Engineer: The target is a DUF2690 domain-containing protein from Streptomyces albireticuli.

Target sequence: MNARRSALATATGLLVLSTAGWAPAAPAAPAPKALVTCEGASCDGADPNQTGCASGRATTLESKSYLGRTIRLRYNPDCRAAWAQLTEGKPGDDALVQDDQGLTYHRSISSGTDTYSPMVSNKDPRKARACVTVPGSGQSCTGYH

Starting minibinder: QEASDFYYKMRMPPGADPKKYDEFYVEVVDKVAKKFGGKKLTKEEQKEAEKYYKEMQEKAEKYFKEQQ

Structure prediction before any mutation:
């Protein structure tokens, strides 16, 4: 096949771009394993920053707004563990993570607008949720993931 | 992300009804806020709050044990 098609198909604002063509459709390998210090149940009660779980492949499974606060269920597949992140909060507000067996860890904002909880495993079959509690105004939770 | 080094650790007692535990915990957070004012806490107030959460953990364990 001639260079003309090659040049156009690859370079053009063909737009199609690139994404399907040369890049393997599956970036097959995940990033090199991040340096995490726990996995699954060994993450229970551990700090997501100190373990490395809040870095690397950390992601948000669900985000919810409640009374101007944002509660996020954070997750890292290298740890197979989840935690709660609370932003746009106020001192006295509380973040918790809870697994579907009732294991629960909490952290309150003492200053500033943000906090995060320790972790629980959500390695199958365990699932986790995050909740925000606003003093005098109740609690809102994500689903279990 | 910047977070406080201070946190409260409470654990739902084994066998507790999760819904009742959640209601208990909401009351604990409310009492902490009333006791400390929902303001920026001093280092001493943070230690008092931590002690209070530990006491509430002990109460939870007794209460939910009696429910079994």
């Amino acid at each position: 096949m001639n260079a003309r098609r090659s040049a156009l198909a690859t370079a053009t604002g063909l737009l199609v771009l690139s994404t399907a063509g040369w890049a393997p459709a599956a970036p097959a390998a995940p990033a090199p394993k991040a340096l995490v210090t726990c996995e699954g149940a060994s993450c229970d009660g551990a700090d997501p920053n100190q373990t490395g779980c809040a870095s690397g492949r950390a992601t948000t499974l669900e985000s919810k707004s409640y009374l101007g606060r944002t509660i996020r269920l954070r997750y890292n597949p290298d740890c197979r563990a989840a935690w709660a992140q609370l932003t746009e909060g106020k001192p006295g507000d509380d973040a918790l993570v809870q697994d579907d067996q009732g294991l629960t860890y909490h952290r309150s904002i003492s200053s500033g607008t943000d906090t995060y909880s320790p972790m629980v495993s959500n390695k199958d079959p365990r699932k986790a949720r995050a909740c925000v509690t606003v003093p005098g105004s109740g609690q809102s939770c994500t689903g279990y993931h | 992300q910047e977070a406080s080094d201070f946190y409260y650790k409470m654990r739902m007692p084994p066998g507790a009804d999760p819904k009742k535990y959640d209601e208990f915990y909401v009351e604990v957070v409310d009492k902490v806020a009333k006791k400390f004012g929902g303001k920026k806490l001093t280092k001493e107030e943070q230690k008092e709050a931590e002690k209070y959460y530990k006491e509430m953990q002990e109460k939870a364990e007794k209460y939910f044990k009696e429910q079994q």

Analyst: All structures and outcomes here come from comparing computed predictions, not from measurements.

Engineer: How does the binder substitution R11->A affect predicted binding?

Analyst: Negatively. In the starting design, our reference, loop residue R11 rests against target L103. With alanine there is no reliable pose, which suggests the longer side chain helps seat the loop.

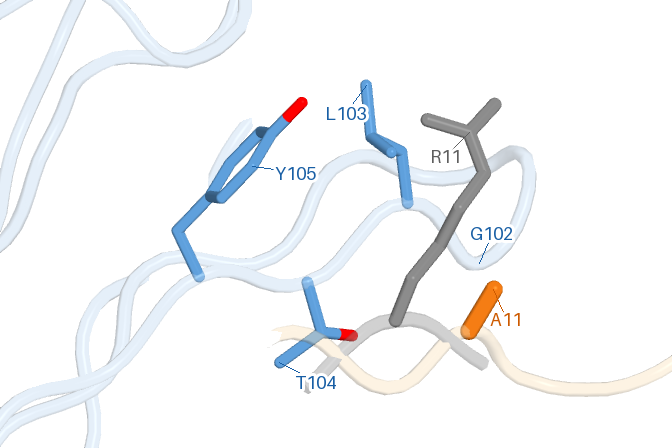
R11->A beside target G102, L103, T104 and Y105, with the old side chain gray, the new one orange and the target blue. Here and below, any dashes link polar atoms that lie close in one sampled model; a bond that most other predictions lack is treated as absent in the text.

Engineer: Gain, loss or no change from R11->E/D22->K?

Analyst: A predicted loss. Binder D22, in the first helix, hydrogen-bonds to target Q98 and forms a salt bridge with target R129, which lysine could repel. But both substitutions reverse a charge and the pose is uncertain, so neither takes sole blame.

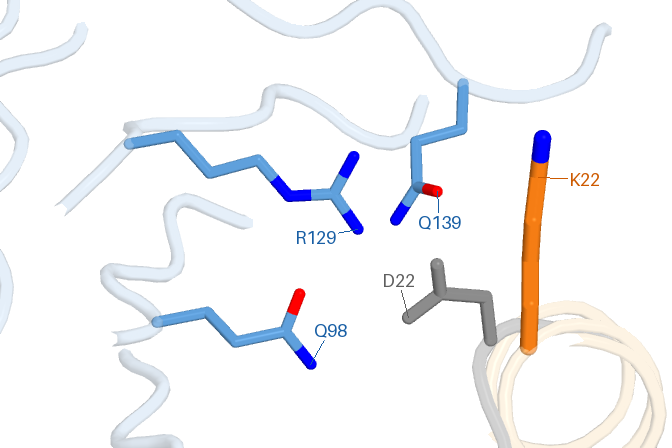
D22->K overlaid on the reference pose, near target Q98, R129 and Q139.

Engineer: Should V29->D/Y53->F be avoided?

Analyst: Yes, predicted binding drops. First-helix V29 sits against target D94, T133 and P135, while second-helix Y53 hydrogen-bonds to target S108. The variant has no dependable placement; repulsion between aspartates or the missing hydroxyl could be responsible.

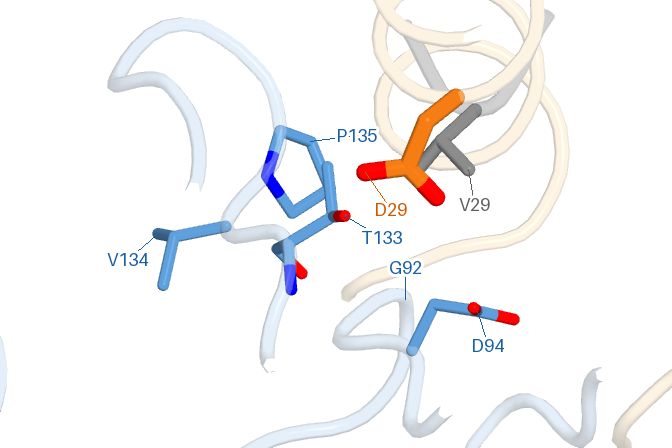
V29->D overlaid on the reference pose, near target D94, T133 and P135.

Engineer: Is complex formation favoured or disfavoured by Y8->W?

Analyst: Neither, as modelled. Either aromatic ring at this loop position lies against target S108, and the reference keeps tyrosine.

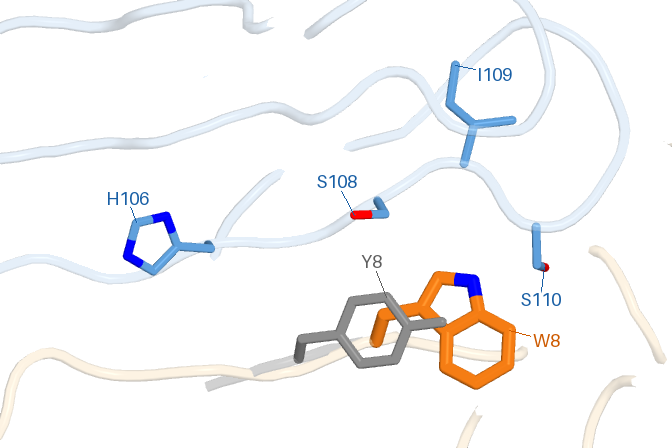
Y8->W near target H106, S108, I109 and S110.

Engineer: What's the effect of Y7->W/Y21->V?

Analyst: Neutral in the prediction, so neither is kept. The loop tryptophan retains target R107 and P118 and adds D47, Y116 and S117. However, the helix valine gives up target T104 and H106, and binder Y25 loses its hydrogen bonds. Gains and losses may cancel.

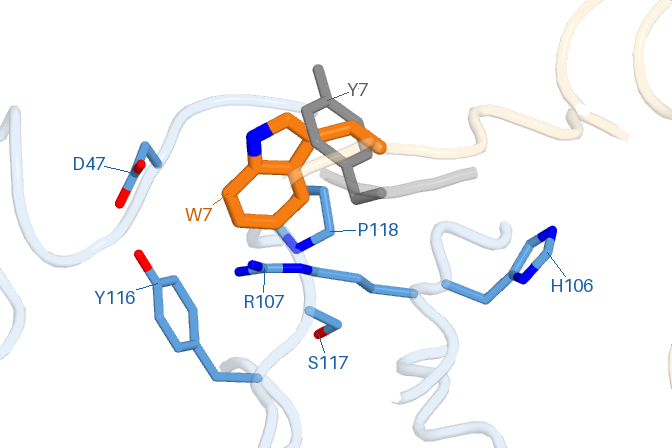
Y7->W among target D47, R107, Y116, S117 and P118.

Engineer: Gain, loss or no change from K9->R?

Analyst: No predicted change, and the reference stands. The loop lysine leans on target Y105, whereas arginine only grazes target H106, so that packing seems dispensable in this charge-preserving swap.

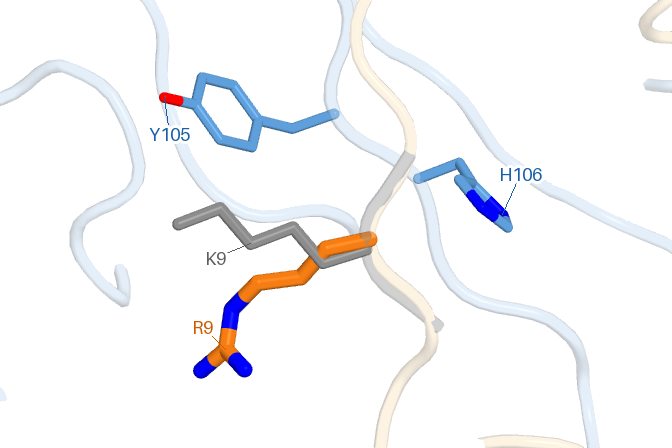
K9->R beside target Y105 and H106.

Engineer: Should I avoid M10->R/V29->P?

Analyst: Yes, binding is expected to weaken. Loop residue M10 lies against target H106, where a charge may fit poorly, and proline at binder position 29 could distort the helix. With no trustworthy pose, both explanations remain inferences.

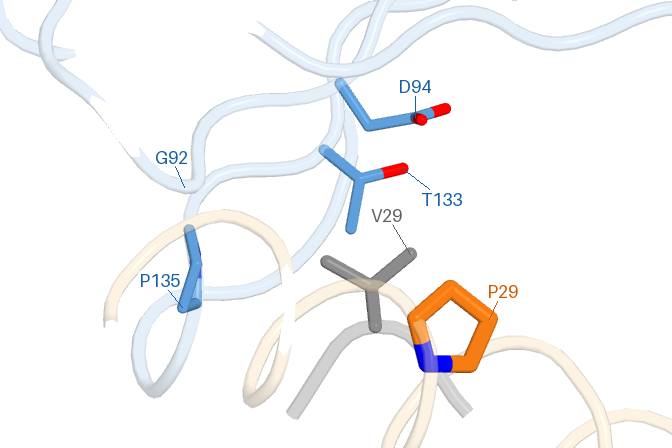
V29->P overlaid on the reference pose, near target G92, D94, T133 and P135.

Engineer: Does Y7->S/R11->Q favour or disfavour the complex?

Analyst: It favours the modelled complex and becomes the reference. Serine keeps contact with target P118 without the ring's packing against R107. Glutamine trades packing against target L103 for hydrogen bonds to the backbone of Q101 and G102, and binder M10 gains target T104. The amide may secure the loop, though neither substitution is tested alone.

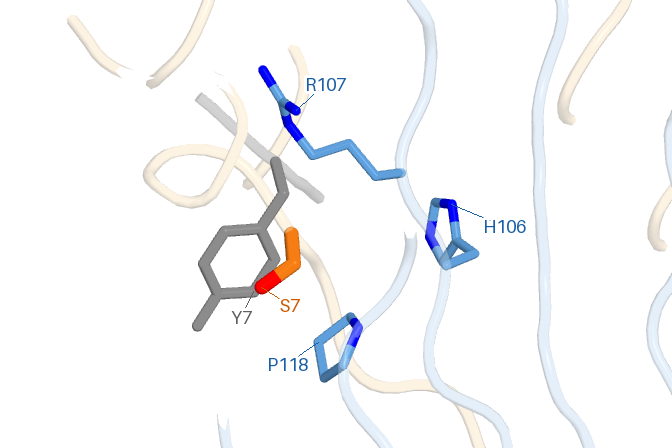
Y7->S beside target H106, R107 and P118.

Engineer: What's the effect of V29->L/L41->A?

Analyst: Strongly negative for predicted binding. Binder L41, in a loop, only brushes target S110, whereas binder V29 nestles among target D94, T133 and P135. Leucine may be too bulky there, but the variant cannot be placed reliably and the alanine may contribute.

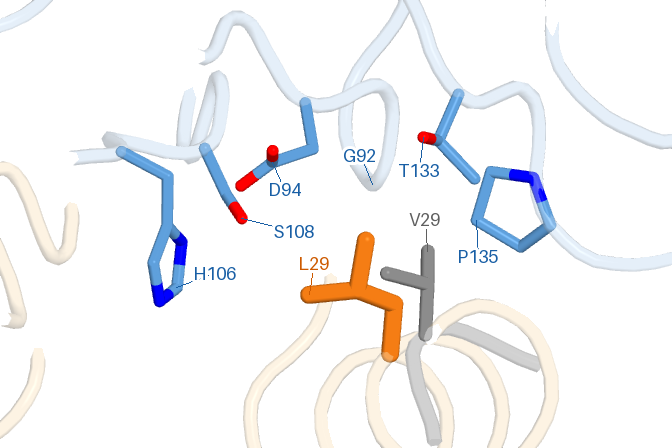
V29->L among target D94, H106, T133 and P135.

Engineer: Gain, loss or no change from S4->A?

Analyst: A large predicted gain, carried into the reference. The loop serine hydrogen-bonds to target D47, while alanine merely skims target R107. Binder M10 regains packing against target H106, but the contacts don't readily explain so large an effect.

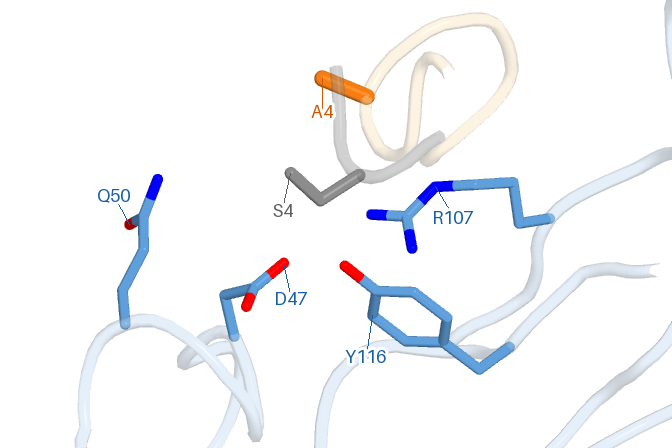
S4->A near target D47, Q50, R107 and Y116.

Engineer: Should P18->E/A33->Y be avoided?

Analyst: No, it boosts predicted binding, and both first-helix substitutions join the reference. Binder P18 has no lasting contact, whereas glutamate forms a salt bridge with target R129 and a hydrogen bond to Y144. Tyrosine keeps alanine's contact with target P135 and extends to G92. Charge pairing and broader packing could both help, although binder V29 loses target P135.

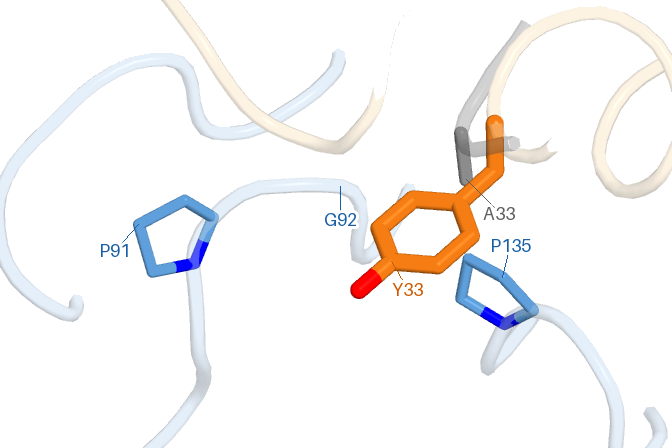
A33->Y beside target P91, G92 and P135.

Engineer: Is complex formation favoured or disfavoured by M12->K/V29->G?

Analyst: Strongly disfavoured in the prediction. In the loop, lysine preserves methionine's packing and backbone hydrogen bond with target G102. Glycine abandons target D94 and T133, and binder Y25 also stops packing against that aspartate. Glycine, which can loosen a helix too, is the likelier cause.

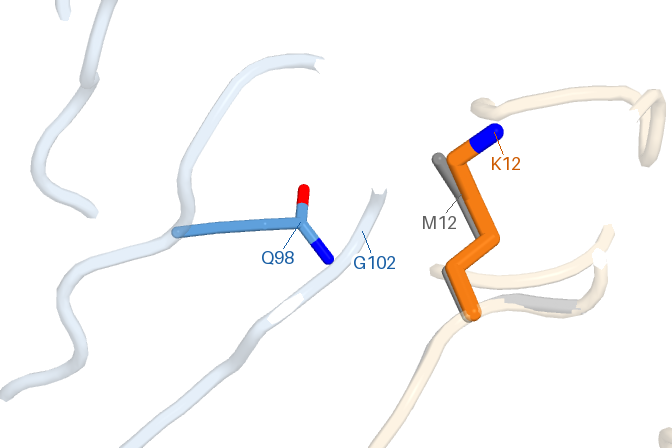
M12->K near target Q98 and G102.

Engineer: What's the predicted effect of G38->P?

Analyst: Negative. The loop glycine lightly contacts target P91, G92, I109 and S110; proline settles against P91. Elsewhere some contacts form, but binder M10 loses target H106 and binder D22 loses target Q139. A stiffer loop may shift the wider fit.

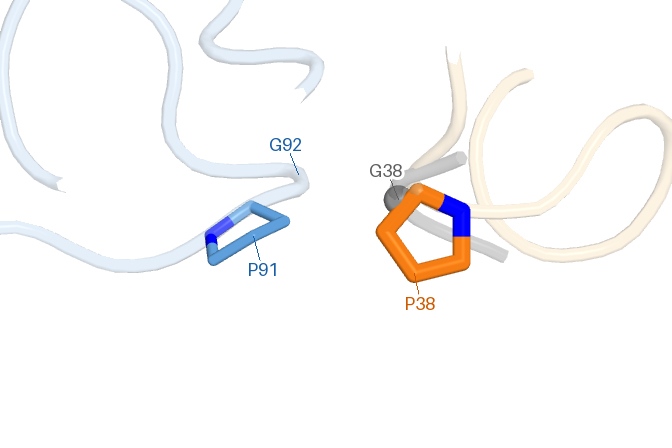
G38->P beside target P91 and G92.

Engineer: Gain, loss or no change from K9->L/Q11->N?

Analyst: A large predicted loss. In the reference, binder K9 lies against target L103 and Y105, and binder Q11 bonds to the backbone of target Q101. Asparagine may fall short, or branched leucine may fit badly; there is no reliable pose to settle it.

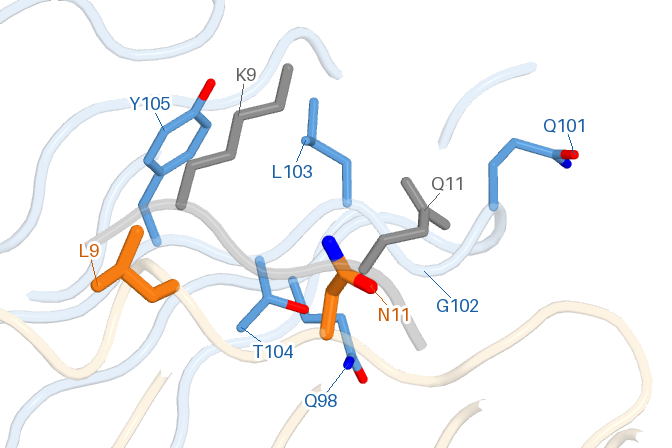
K9->L/Q11->N overlaid on the reference pose, near target Q101, G102, L103 and Y105.

Engineer: Should I avoid Q11->N/E18->D?

Analyst: Yes, computed binding drops sharply. Aspartate retains the interactions with target R129 and Y144, but asparagine loses the bond to target Q101, and binder S7 loses its bond to the backbone of target H106. That points toward the shorter amide, without clearing the aspartate.

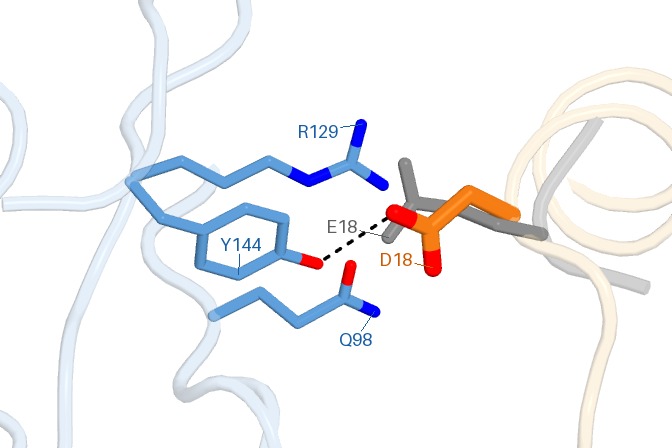
E18->D near target Q98, R129 and Y144.

Engineer: Does A3->G/Y25->R favour or disfavour the complex?

Analyst: It strongly disfavours the modelled complex. Loop residue A3 has no persistent contact, while first-helix Y25 lies across target D94, L96 and H106, hydrogen-bonding to the aspartate and histidine. Losing that ring and hydroxyl probably matters more, though the variant's placement is uncertain.

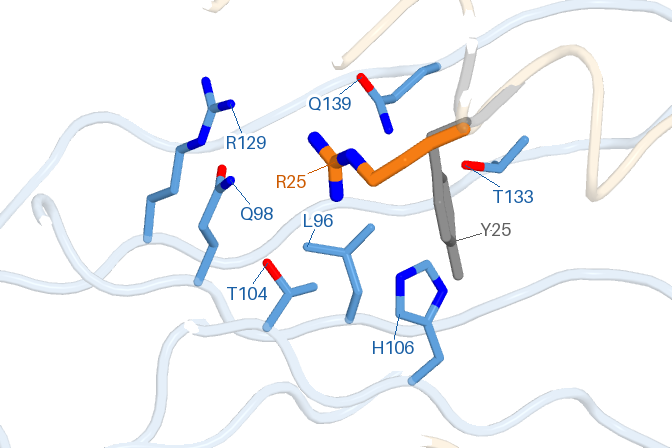
Y25->R overlaid on the reference pose, near target L96, H106, R129 and T133.

Engineer: What's the effect of E18->D/V26->A?

Analyst: Negative, as predicted. Aspartate keeps the salt bridge and hydrogen bond but no longer packs against target Y144. First-helix V26 contacts target T133 and Q139, whereas alanine scarcely reaches T133. Either shortening could account for the decline.

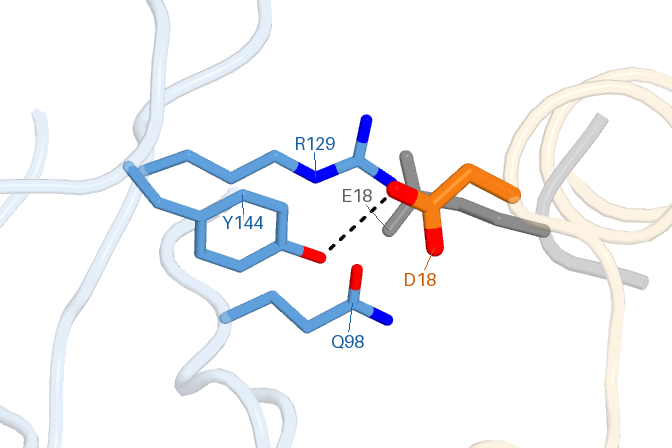
E18->D beside target Q98, R129 and Y144.

Engineer: Which design comes out best overall?

Analyst: The one carrying S4->A/Y7->S/R11->Q/P18->E/A33->Y. It is predicted to bind far better than the start, with a confidently modelled interface.

Final sequence: QEAADFSYKMQMPPGADEKKYDEFYVEVVDKVYKKFGGKKLTKEEQKEAEKYYKEMQEKAEKYFKEQQ

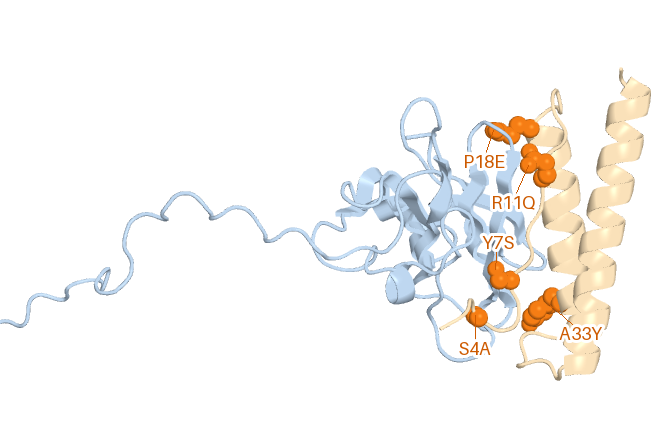
The final complex, with the target pale blue, the binder pale orange and the substituted side chains as orange spheres.

Engineer: What does this target want from a binder?

Analyst: The predictions favour a loop running along the target strand from G102 to H106, held by backbone hydrogen bonds from binder M10 and M12. That loop does best with alanine at 4 and with serine at 7 paired with glutamine at 11, whose amide reaches the target backbone. Tryptophan at 8 or arginine at 9 is tolerated without benefit.

On the first helix, they favour acidic side chains at 18 and 22 facing target R129, tyrosine at 25 over target D94, L96 and H106, compact valines at 26 and 29 around target T133, and tyrosine at 33 against target G92 and P135.

They argue against alanine at binder position 11 and proline at 38. From paired substitutions, and so less certainly, they also discourage asparagine at 11, reversing the charges at 11 and 22, arginine at 10 or 25, and shortening 18 and 26. Every variant that replaces binder V29 is predicted to bind worse.